# Replacements in an antibody against 2-iminobutanoate/2-iminopropanoate deaminase

The starting design is an antibody Fv that sits across helices and neighbouring loops of its target, 2-iminobutanoate/2-iminopropanoate deaminase. All structures and binding effects here are computed predictions, not measurements.

Target: MKKEIIHTPRAPKAIGPYSQAIKTSNLLFTSGQLPIDPVTGEVSGDISVQTRRVLENLTAILNAAGGSIDDVIKATVFITDLSNFGAMNSVYSSYFKTSPPARSTVEVSGLAKNALVEIEVVAQIGGEG

Starting design: VH: EVQLQQSGAELVKPGASVKLSCTASGFPSIYDVWHWVKQRPEQGLEWIGRIFPLLNHIKYDPKFQGKATITADTSSNSAYLQLSSLTSEDTAVYYCSRQRDSIPLLYWGQGTLVTVSA VL: DIQMTQSPSSLSASLGGKVTITCKASQDINKYIAWYQHKPGKGPRLLIHYASRLQPGIPSRFSGSGSGRDYSFSISNLEPEDIATYYCLQYKRLSTFGGGTKLEIK

Numbering is sequential along each chain. Heavy-chain Tyr31, Val33, Phe52, Leu55 and His57 cover the target helix around Leu82 and Phe85, while heavy-chain Arg50 and Lys59 form salt bridges with nearby acidic residues. The light chain meets the target around Asp46, Asn114 and Leu116. This design is the current lead until another improves on it.

## Glycine in place of heavy-chain Asp101

Problem: What does glycine in place of Asp101 do in CDR-H3?

Solution: Predicted binding is essentially unchanged, and the current lead stays. Both residues only graze target Ser83, so the aspartate seems to contribute little here.

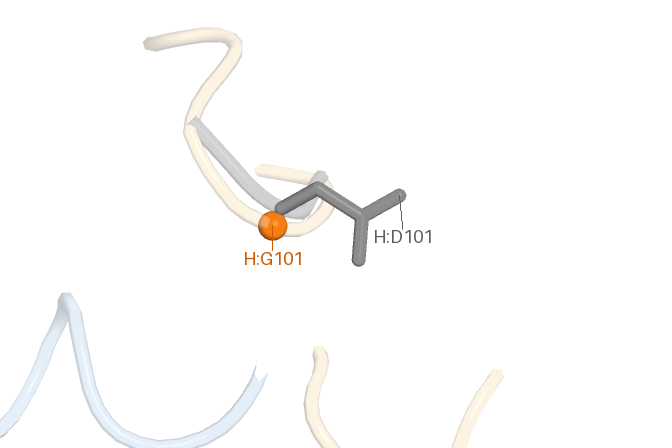
Glycine (orange) replaces heavy-chain Asp101 (gray), with no target residue (blue in other close-ups) near enough to draw. Dashes in these pictures mark polar contacts in a single prediction; the text follows the consensus of the predictions, so the two can differ.

## Leucine in place of light-chain Tyr50

Problem: How does leucine in place of Tyr50 fare in CDR-L2?

Solution: It brings a large predicted loss. Tyrosine lies against target Gly45 and Asp46 and hydrogen bonds to their backbone. The new design has no reliable pose, but leucine's side chain cannot make those bonds, a likely cost.

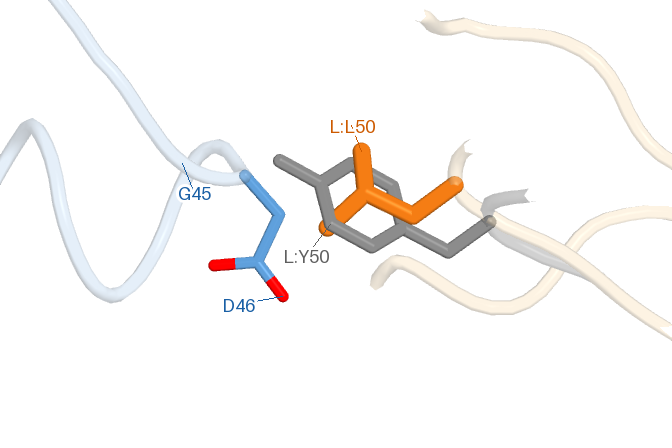
Leucine replaces light-chain Tyr50 beside target Gly45 and Asp46.

## Serine in place of light-chain Lys92

Problem: What follows from serine in place of Lys92 in CDR-L3?

Solution: The replacement is predicted to diminish binding. Lysine hydrogen bonds to target Asn114 and rests against target Leu116. Serine may be too small to fill this space, though its placement is uncertain.

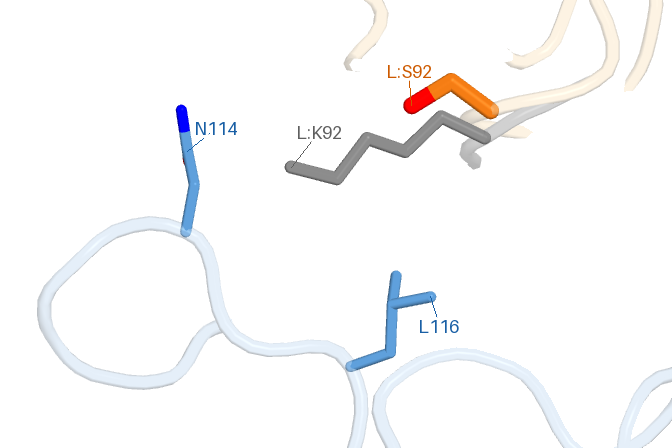
Serine replaces light-chain Lys92 near target Asn114 and Leu116.

## Arginine in place of heavy-chain Tyr31

Problem: What happens with arginine in place of Tyr31 in CDR-H1?

Solution: A large predicted loss follows. Tyrosine covers target Phe85 and Gly86, whereas arginine cannot be placed with confidence. A flexible, charged side chain probably suits this nonpolar patch less than a ring does.

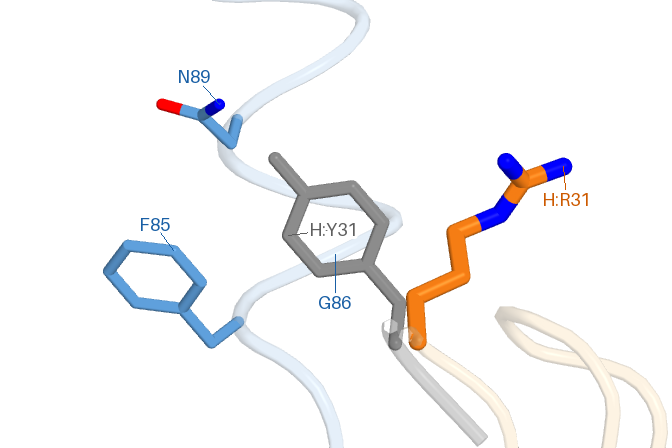
Arginine replaces heavy-chain Tyr31 near target Phe85, Gly86 and Asn89.

## Isoleucine in place of light-chain Tyr50

Problem: How does isoleucine in place of Tyr50 compare with the current lead?

Solution: It is predicted to diminish binding sharply. Its contacts are uncertain, but like leucine it lacks the ring and hydroxyl that tyrosine offers target Gly45 and Asp46. Hydrophobic bulk alone appears insufficient.

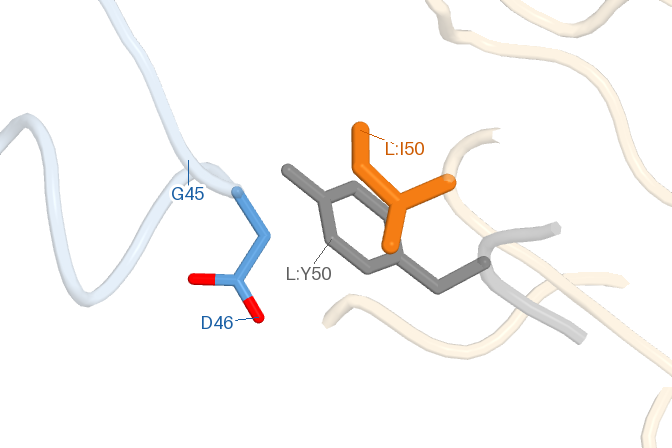
Isoleucine replaces light-chain Tyr50 beside target Gly45 and Asp46.

## Tryptophan in place of heavy-chain Phe52

Problem: What does tryptophan in place of Phe52 do in CDR-H2?

Solution: The predicted loss is large. Phenylalanine sits against target Phe85, and no dependable pose emerges with tryptophan. The larger ring system may crowd a closely fitted contact.

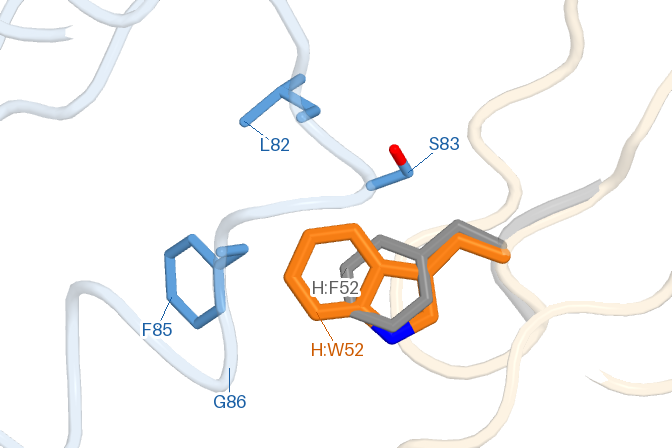
Tryptophan in place of heavy-chain Phe52 is overlaid on the earlier design's pose, near target Leu82, Ser83, Phe85 and Gly86.

## Glutamine in place of light-chain Lys92

Problem: What comes of glutamine in place of Lys92?

Solution: Predicted binding holds about level, so lysine stays. Glutamine gives up lysine's hydrogen bond and packing, only brushing target Asp81, Asn114 and Leu116. Light-chain Asn30 also loses its bond to target Gly45, and light-chain Arg93 its contacts with target Thr80 and Ser109. The contacts do not explain the level outcome.

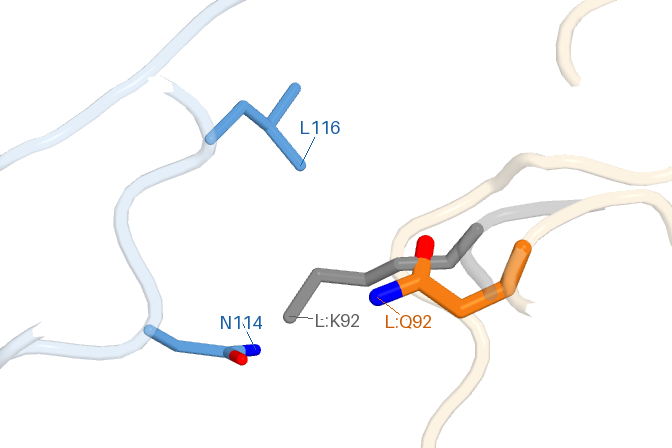
Glutamine replaces light-chain Lys92 near target Asn114 and Leu116.

## Proline in place of light-chain Leu94

Problem: How does proline in place of Leu94 fare in CDR-L3?

Solution: This design shows a predicted loss. Leucine hardly meets target Asp81 and proline's position is uncertain, so contacts explain little. Proline restricts the backbone and might distort the loop.

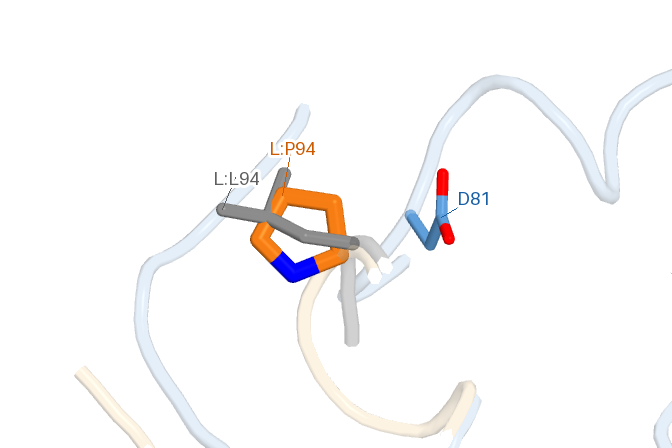
Proline replaces light-chain Leu94 near target Asp81.

## Valine in place of light-chain Arg53

Problem: What is the effect of valine in place of Arg53 in CDR-L2?

Solution: Valine is predicted to diminish binding. Arginine forms a salt bridge with target Asp46. The new pose is unsettled, but a short, neutral side chain cannot keep that pairing, which probably explains the loss.

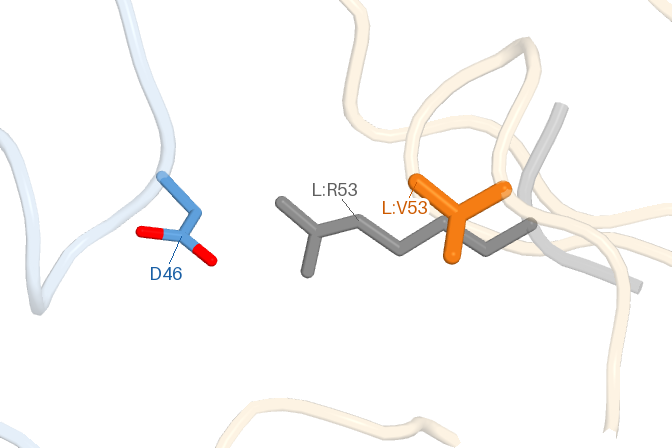
Valine replaces light-chain Arg53 near target Asp46.

## Isoleucine in place of heavy-chain Leu54

Problem: What happens with isoleucine in place of Leu54 in CDR-H2?

Solution: The result is a large predicted loss. Leucine only skims target Phe85, and the new design has no trustworthy pose, so contacts leave this unexplained. Branching nearer the backbone could disturb the loop.

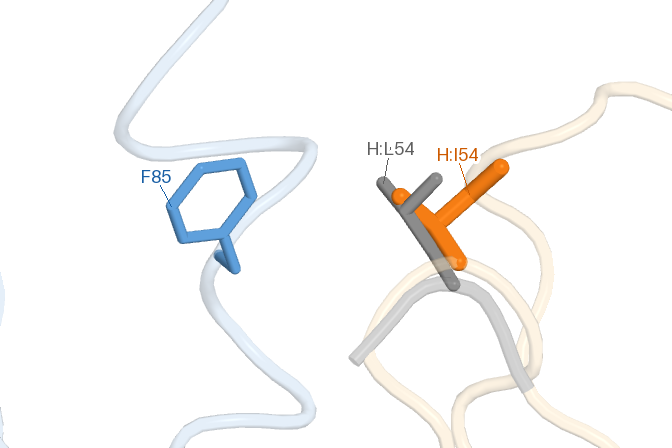
Isoleucine replaces heavy-chain Leu54 near target Phe85.

## Histidine in place of heavy-chain Leu55

Problem: What does histidine in place of Leu55 do in the same loop?

Solution: It is predicted to diminish binding greatly. Leucine nestles against target Leu82 and Phe85. Histidine's contacts are unclear, but its polar ring plausibly matches these hydrophobic partners poorly.

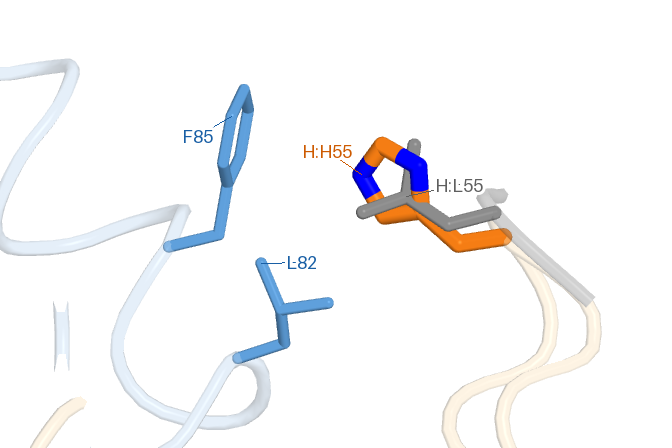
Histidine replaces heavy-chain Leu55 beside target Leu82 and Phe85.

## Asparagine in place of heavy-chain Ser102

Problem: How does asparagine in place of Ser102 fare in CDR-H3?

Solution: It gives a predicted gain and joins the current lead. Serine scarcely reaches target Ile47, whereas asparagine hydrogen bonds to target Asp46. The longer side chain seems to bring a donor within reach.

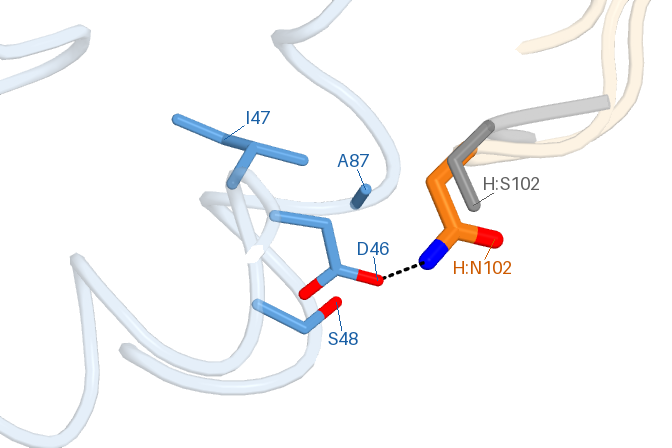
Asparagine replaces heavy-chain Ser102 near target Asp46, Ile47, Ser48 and Ala87.

## Arginine in place of light-chain Lys92

Problem: With heavy-chain Asn102 present, what does arginine in place of light-chain Lys92 do?

Solution: Arginine is predicted to boost binding and is carried forward. It keeps lysine's contacts with target Asn114 and Leu116 and adds a hydrogen bond to target Thr80. Its broader tip may help by spanning two partners or filling more space.

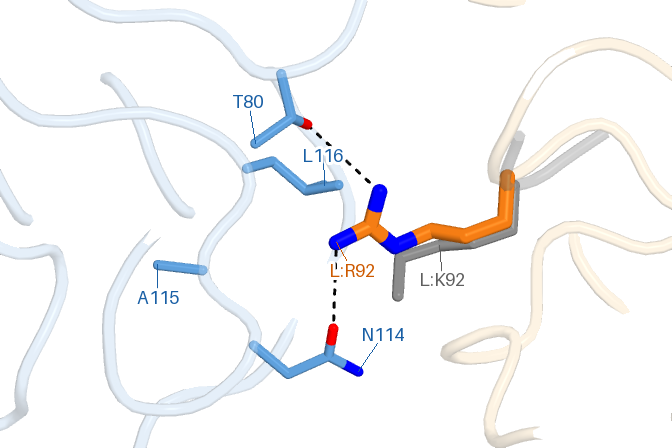
Arginine replaces light-chain Lys92 near target Thr80, Asn114, Ala115 and Leu116.

## Leucine in place of light-chain Arg92

Problem: What follows from leucine in place of the new Arg92?

Solution: A further predicted gain makes this design the current lead. Arginine's hydrogen bonds and packing disappear, and leucine makes only glancing contact with target Asp81 and Leu116, so contacts do not account for the gain. Perhaps leucine supplies bulk that serine lacks without the cost of drawing a polar group out of water.

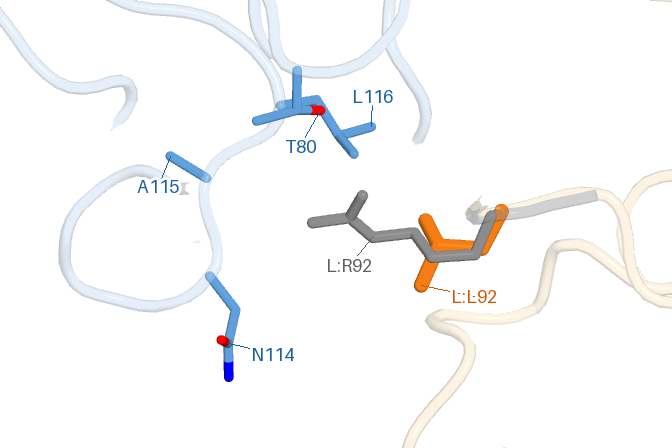
Leucine replaces light-chain Arg92 near target Thr80, Asn114, Ala115 and Leu116.

## What the predictions favor

The best design carries asparagine in place of heavy-chain Ser102 and leucine in place of light-chain Lys92. Its predicted gain over the start is large, and its interface is modelled with moderate confidence.

Final design: VH: EVQLQQSGAELVKPGASVKLSCTASGFPSIYDVWHWVKQRPEQGLEWIGRIFPLLNHIKYDPKFQGKATITADTSSNSAYLQLSSLTSEDTAVYYCSRQRDNIPLLYWGQGTLVTVSA VL: DIQMTQSPSSLSASLGGKVTITCKASQDINKYIAWYQHKPGKGPRLLIHYASRLQPGIPSRFSGSGSGRDYSFSISNLEPEDIATYYCLQYLRLSTFGGGTKLEIK

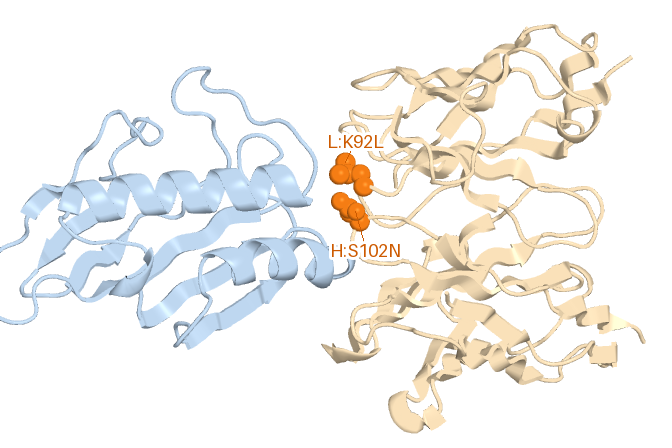
The final complex shows the target in pale blue and the binder in pale orange, with heavy-chain Asn102 and light-chain Leu92 as orange spheres.

Around target Leu82 and Phe85, the predictions favor closely fitted aromatic and hydrophobic side chains: heavy-chain Tyr31, Phe52 and Leu55, with Leu54 alongside. Around target Asp46, they favor hydrogen bond donors and a positive charge, supplied by light-chain Tyr50 and Arg53 and heavy-chain Asn102. Salt bridges from heavy-chain Arg50 and Lys59 to target Asp81 and Glu107 persist, though no replacement tests them. At light-chain position 92, leucine fares best, followed by arginine, so charge appears unnecessary there.

On the heavy chain, the predictions argue against charge, polarity or altered shape at the positions tried around target Phe85. On the light chain, they argue against aliphatic replacements for Tyr50 or Arg53, serine at position 92 and proline at position 94.